The binder, a nanobody, covers a surface formed by the exposed side of a helix, part of another helix and the edge of a nearby strand. The target is a RelE/ParE family toxin from a type II toxin-antitoxin system in Planctomycetota. All structures here are modeled, so every effect on binding is a prediction and not a measurement.

Target: MARLIWTAKALADLERLLQFIEKDAPVAARRFAQRVFDRVEQLQQFPHLGGFVAEDDLRRYREILQGSYRLIYRVEGETIYIVAVHHAARLLDVTDLD

Starting nanobody: QVQLVETGGGLVQAGGSLRLSCAASGNISNILVYGWYRQAPGKQRELVAAILKSGITKYADSVQGRFTISRDNAKNAVYLQMNSLTPEDTAVYFCNAYEPDKNNPYEDEEYWGQGTQVTVSS

This is the structural model for those sequences.
Amino acid sequence: MARLIWTAKALADLERLLQFIEKDAPVAARRFAQRVFDRVEQLQQFPHLGGFVAEDDLRRYREILQGSYRLIYRVEGETIYIVAVHHAARLLDVTDLD
Amino acid sequence: QVQLVETGGGLVQAGGSLRLSCAASGNISNILVYGWYRQAPGKQRELVAAILKSGITKYADSVQGRFTISRDNAKNAVYLQMNSLTPEDTAVYFCNAYEPDKNNPYEDEEYWGQGTQVTVSS
């Protein structure tokens, strides 16, 4: 199985999202975090599950969806880096990604 | 300027324990995530543990149940309690912190410490 590594940026993205959700629904925020963790763990068995990110002309990054959020990642050898958690309705700037 | 300073590294026998500390100082506003990363010679840097401001923690599989991350937001500090150490835990351990940019909260400032050596002998 592939190694799974969260970048600091991706964890910061998740924290911002959880703070946003917690304002109105603290229980939902915790459940959402668990679903995100469970969702990205699938990549350890299926590293190419996500399609390429359309904003990335160099085809370095892939994505999977959890609800309205894109879980952005890249595959490097046998390691998967989770590099961002991004709302699907916002423009993604791939120049800021690891 | 923000600085991260790690302490608590050193040499320990297998089965032993260490507690790493990292203090953030300077113009800090809102640290969203503290992380401990490690890098052994010839290996990629890997996340060991992270703690979000919300209190959620994440651990690498290899350290789950042995290591505990905690943070003290009043002191701007993060800690890593490392129990049941094995030689495979030998690495340089880096403190990392991430906060929103003070002028644009959707951009980020990332800080890294210099690293502290942890060596576990058999």

Numbering runs sequentially along each chain and follows no antibody scheme. Every swap is in the binder, and each candidate is compared with the working design, the best so far.

## Candidate 1: positions 32 and 52

With lysine in place of Leu32 in CDR1 and glutamine in place of Leu52 in CDR2, predicted affinity falls. On the target helix, Leu32 rests against Ala12, Glu15 and Arg16, and Leu52 against Leu11, Leu14 and Glu15. The candidate has no reliable pose, plausibly because polar groups replace this nonpolar cover.

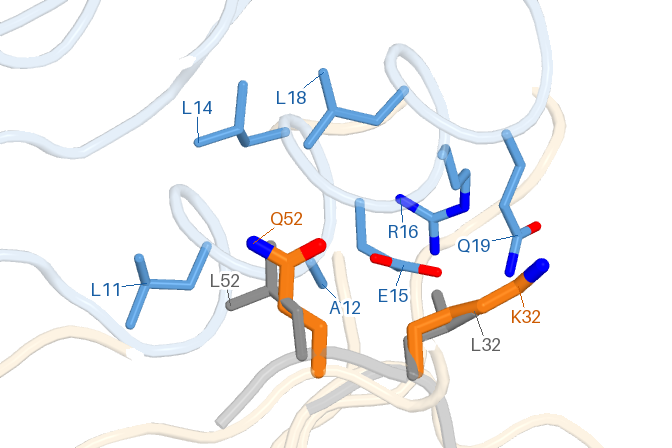
Lys32 and Gln52 are overlaid on the earlier pose near target Leu11, Ala12 and Glu15, with old side chains gray, new ones orange and target residues blue. Throughout, dashed lines are the polar contacts of just the one model drawn; a bond that most other predictions lack is treated as absent in the text.

## Candidate 2: positions 56 and 58

Phenylalanine in place of Ile56 and glutamine in place of Lys58, both in CDR2, make predicted affinity rise sharply. Phe56 keeps the contact with target Phe37, now with an aromatic ring. Position 58 gives up Phe37 and a salt bridge to target Glu41 to lie against the strand at Ile5 and Trp6, hydrogen bonding to the Trp6 backbone. Binder Asn30 gains a hydrogen bond to target Gln19, while framework links to target Ala8 and Arg3 disappear. Either swap could drive the gain, and both carry forward.

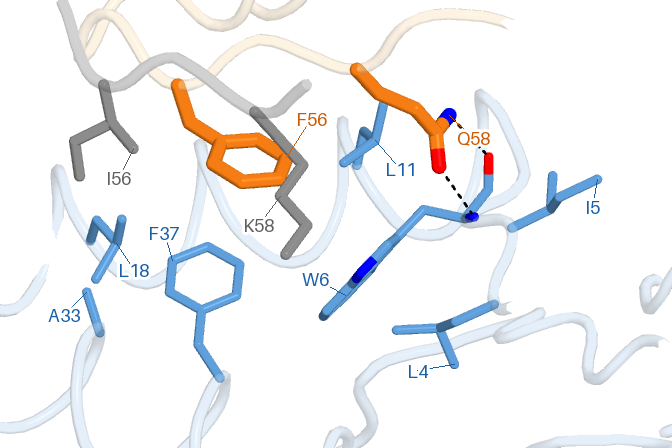
Phe56 and Gln58 appear with target Ile5, Trp6 and Phe37.

## Candidate 3: positions 33 and 105

Predicted affinity rises with leucine in place of Val33 in CDR1 and phenylalanine in place of Pro105 in CDR3. Leu33 keeps target Leu11 and trades Ala12 for Ala8. Where proline only grazes target Arg16, Phe105 hydrogen bonds to it through the backbone and covers the hydrophobic Leu17 and Phe20. Neighboring Tyr106 also gains a backbone hydrogen bond to Arg16. Both swaps join the working design.

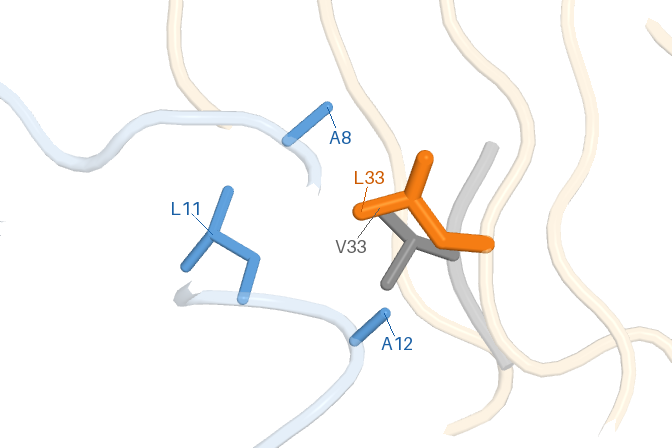
Leu33 is shown with target Ala8, Leu11 and Ala12.

## Candidate 4: positions 58 and 106

Glycine in place of Gln58 and serine in place of Tyr106 bring a steep fall in predicted affinity. No dependable pose emerges. Glycine has no side chain to reach the target strand, and serine lacks the ring that lies on target His87 and Arg90, so either loss could matter.

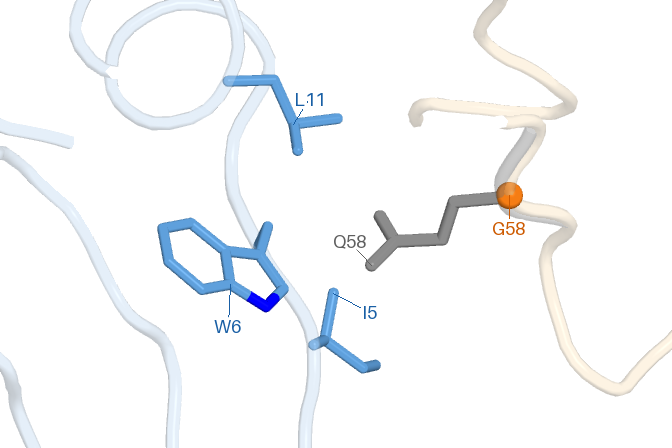
Gly58 is overlaid on the earlier pose near target Ile5 and Trp6.

## Candidate 5: positions 32 and 54

With glutamine in place of Leu32 and lysine in place of Ser54, predicted affinity falls heavily. Ser54 in CDR2 holds target Glu15 through backbone and side-chain hydrogen bonds. Lysine offers a complementary charge but may be too long for that arrangement. The pose is uncertain, and losing Leu32 could equally be responsible.

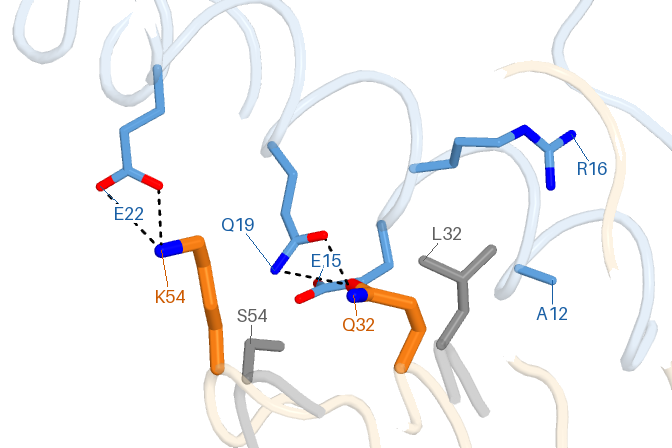
Gln32 and Lys54 appear with target Ala12, Glu15 and Arg16.

## Candidate 6: positions 33 and 98

Predicted affinity falls with valine in place of Leu33 and phenylalanine in place of Tyr98. Phe98 in CDR3 retains tyrosine's contacts with target Ala8, Lys9 and Ala12. Val33 touches Ala12 but loses Ala8 and Leu11, making its shorter reach the likelier cause.

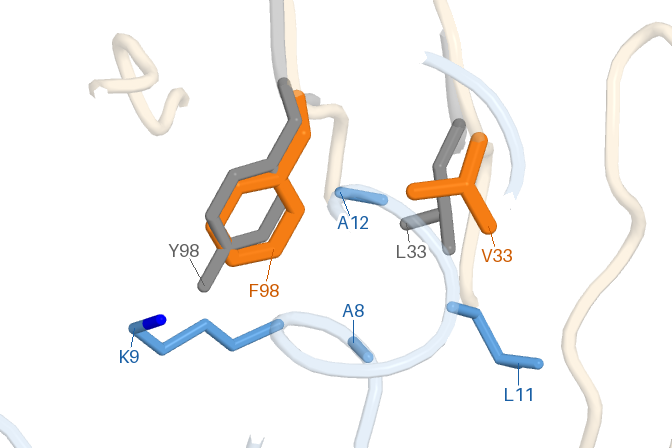
Val33 and Phe98 are shown with target Ala8, Lys9, Leu11 and Ala12.

## Candidate 7: positions 32 and 105

Histidine in place of Leu32 and tryptophan in place of Phe105 cause a large fall in predicted affinity. The model cannot place this binder with confidence. A polar ring may fit poorly over target Ala12, or the larger indole may crowd Leu17 and Phe20.

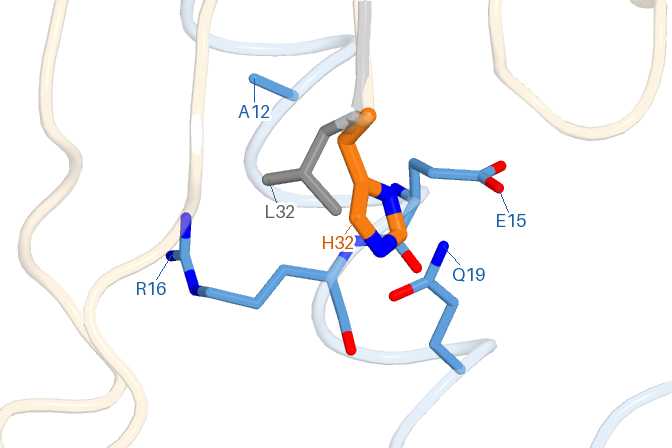
His32 is overlaid on the earlier pose near target Ala12, Glu15 and Arg16.

## Candidate 8: positions 30 and 98

Arginine in place of Asn30 and valine in place of Tyr98 leave predicted affinity about level. The hydrogen bond to target Gln19 disappears, and Val98 only brushes Ala12 where tyrosine spans Ala8, Lys9 and Ala12. Neither original side chain seems essential, but the working design stands.

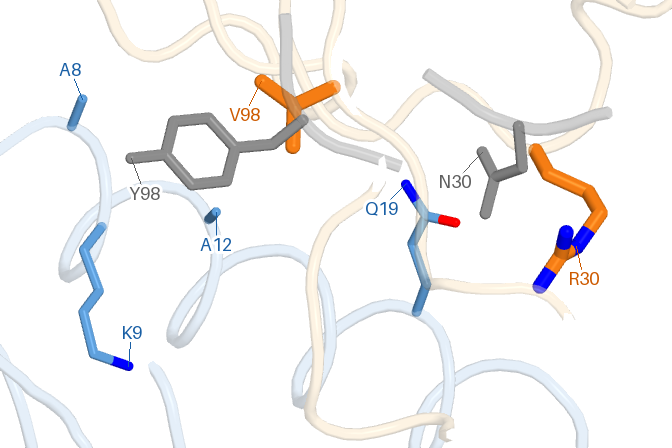
Arg30 and Val98 appear with target Ala8, Lys9, Ala12 and Gln19.

## Candidate 9: positions 31 and 105

With valine in place of Ile31 and proline in place of Phe105, predicted affinity falls a long way. Position 31 has no lasting target contact before or after. Proline abandons target Leu17 and Phe20, and the backbone hydrogen bonds from positions 105 and 106 to Arg16 vanish. Position 105 is the probable cause, though Val31 could alter the shape of CDR1.

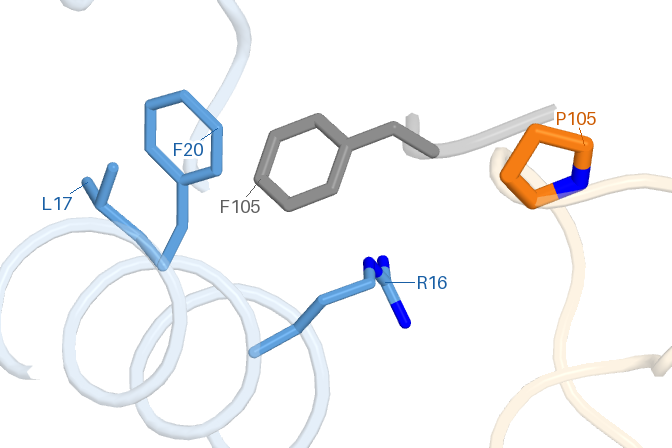
Pro105 is shown with target Arg16, Leu17 and Phe20.

## Candidate 10: positions 32 and 52

Predicted affinity falls sharply with tyrosine in place of Leu32 and phenylalanine in place of Leu52. No trustworthy pose results. Both leucines sit against the target helix around Glu15, where rigid rings may lack room despite being hydrophobic.

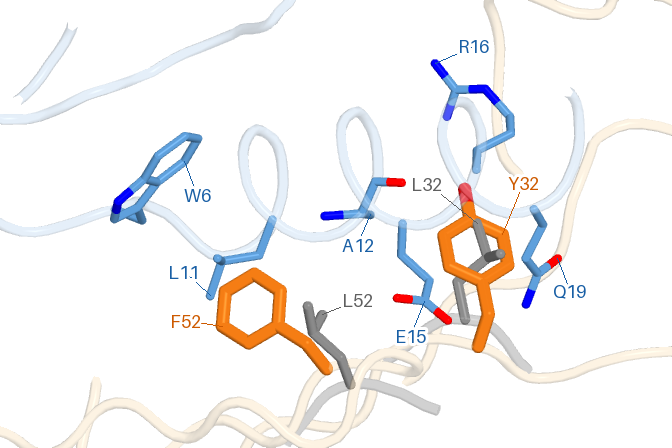
Tyr32 and Phe52 are overlaid on the earlier pose near target Leu11, Ala12 and Glu15.

## Candidate 11: positions 52 and 98

Phenylalanine in place of Leu52, with valine in place of Tyr98, makes predicted affinity fall steeply. The pose is again unresolved. Since Val98 is tolerated in candidate 8, suspicion rests on Phe52, probably too bulky against target Leu11 and Glu15.

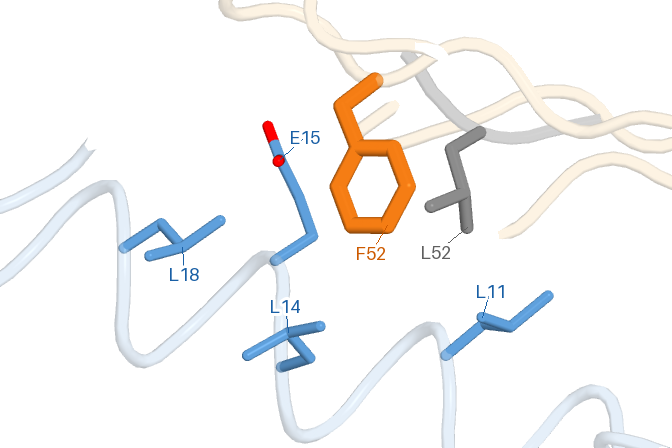
Phe52 appears with target Leu11, Leu14 and Glu15.

## Candidate 12: positions 106 and 107

Serine in place of Tyr106 and methionine in place of Glu107 produce a large fall in predicted affinity. Serine loses target His87 and Arg16 and scarcely reaches Arg90, while uncharged methionine cannot keep glutamate's salt bridge to Arg90. Phe105 also loses its hydrogen bond to Arg16, suggesting that these CDR3 residues support one another.

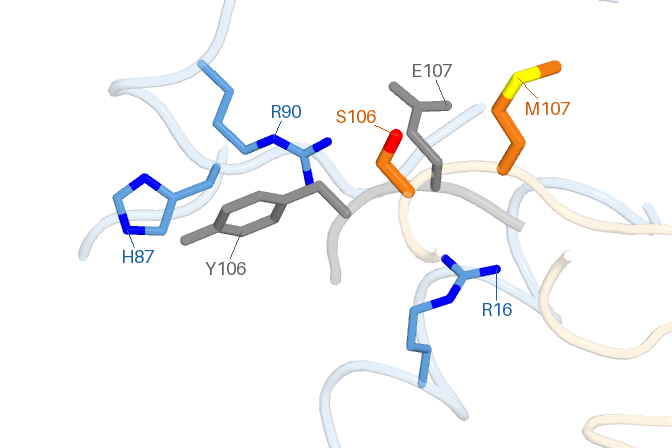
Ser106 and Met107 are shown with target Arg16, His87 and Arg90.

## Candidate 13: positions 100 and 105

With arginine in place of Pro100 and proline in place of Phe105, predicted affinity falls greatly. The pose is unreliable. Pro100 only skims target Arg16, so losing the ring against Leu17 and Phe20 seems the likelier explanation, in keeping with candidate 9.

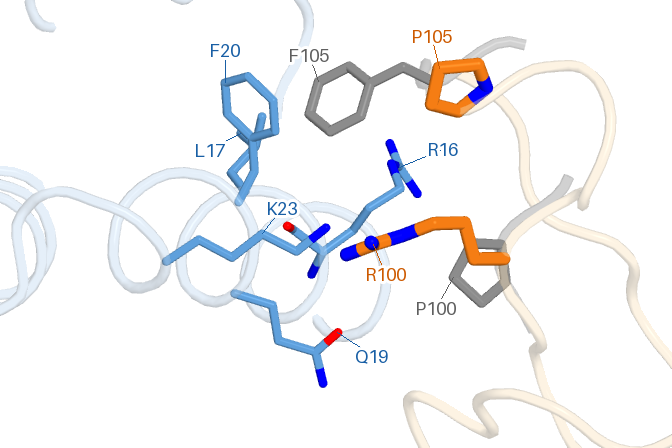
Arg100 and Pro105 are overlaid on the earlier pose near target Arg16, Leu17 and Phe20.

## Candidate 14: positions 33 and 107

Predicted affinity falls heavily with phenylalanine in place of Leu33 and tyrosine in place of Glu107. Phe33 keeps target Ala8 and Leu11 and adds Ala12, but binder Leu32 loses Ala12, which hints at crowding. Tyr107 reduces the salt bridge with target Arg90 to a glancing touch. Either change could be costly.

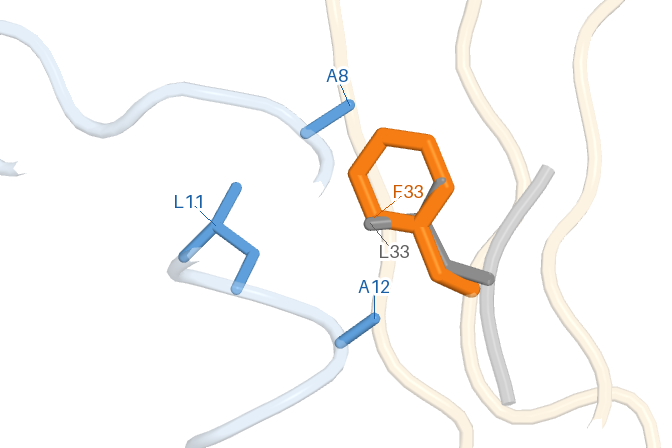
Phe33 appears with target Ala8, Leu11 and Ala12.

## Candidate 15: positions 52 and 100

Isoleucine in place of Leu52 and lysine in place of Pro100 make predicted affinity rise. Ile52 keeps target Leu11 and Glu15 and regains Leu14, while Lys100, like proline, hardly meets Arg16. Binder Phe56 gains target Trp6 and Lys53 regains Glu15, although Tyr98 loses some packing and Tyr106 its hydrogen bond. A closer CDR2 fit is a plausible reason, but neither swap is tested alone. Both are kept.

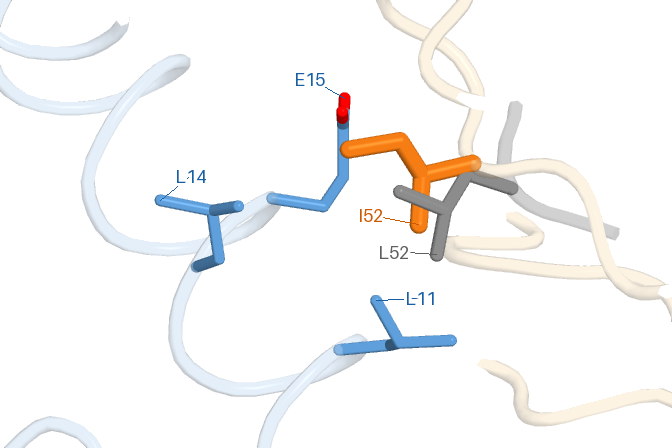
Ile52 is shown with target Leu11, Leu14 and Glu15.

## Candidate 16: positions 32 and 105

Aspartate in place of Leu32 and leucine in place of Phe105 lead to a steep fall in predicted affinity. There is no convincing pose. Aspartate may be repelled by target Glu15, and leucine offers less surface than a ring to Arg16 and Phe20.

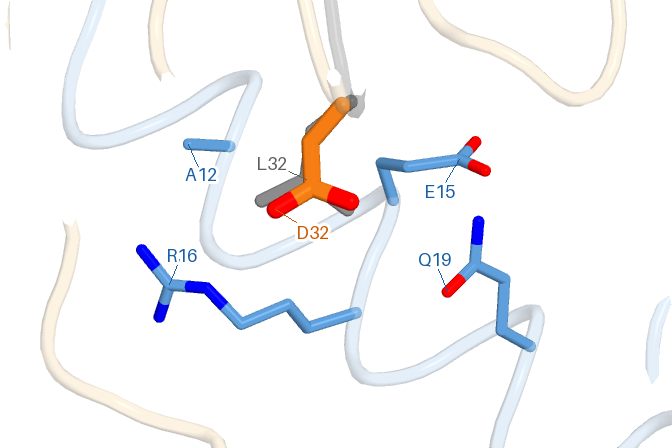
Asp32 is overlaid on the earlier pose near target Ala12, Glu15 and Arg16.

## Candidate 17: positions 32 and 98

With tyrosine in place of Leu32 and leucine in place of Tyr98, predicted affinity falls sharply. The binder's placement is uncertain. Tyr98 now touches only target Ala8, and that position has tolerated valine, so the ring at position 32 is the stronger suspect.

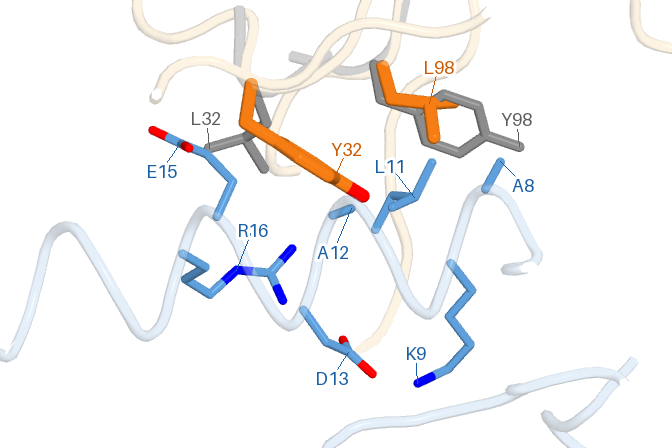
Tyr32 and Leu98 are overlaid on the earlier pose near target Ala8, Ala12, Glu15 and Arg16.

## What the target favors

Candidate 15 is the best design, with a confidently modeled interface and predicted affinity far above the start. It carries the swaps to Leu33, Ile52, Phe56, Gln58, Lys100 and Phe105.

Final nanobody: QVQLVETGGGLVQAGGSLRLSCAASGNISNILLYGWYRQAPGKQRELVAAIIKSGFTQYADSVQGRFTISRDNAKNAVYLQMNSLTPEDTAVYFCNAYEKDKNNFYEDEEYWGQGTQVTVSS

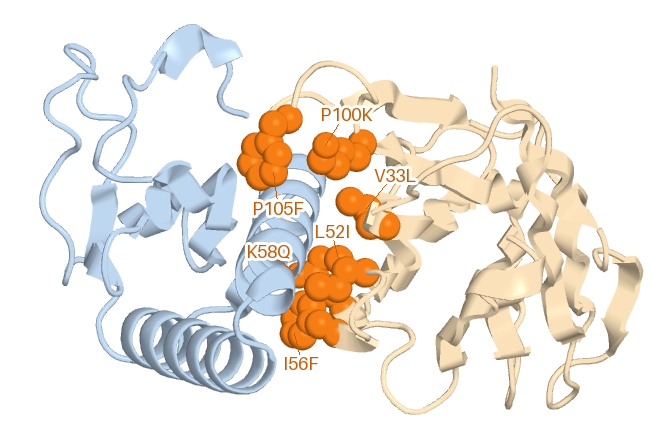
The final complex shows the target in pale blue, the binder in pale orange and side chains that differ from the start as orange spheres.

The predictions favor medium-sized aliphatic side chains against the target helix from Ala8 to Arg16: leucine at binder positions 32 and 33, and isoleucine at 52. Aromatic residues suit the flanks, with Phe56 on target Trp6, Leu11 and Phe37, Phe105 on Arg16 and Phe20, and Tyr106 on Arg90. The favored polar contacts pair binder Gln58 with the target Trp6 backbone, Ser54 with Glu15, Asp108 with Arg16 and Asp61 with Arg3. Glu107 also seems worth keeping, although its salt bridge is absent from the final model. Positions 30 and 98 look more forgiving.

Since swaps come in pairs, individual preferences remain inferences. The predictions argue against polar or aromatic residues at 32 and 52, valine or phenylalanine at 33, replacing Phe105, and shrinking the side chains at 58 and 106.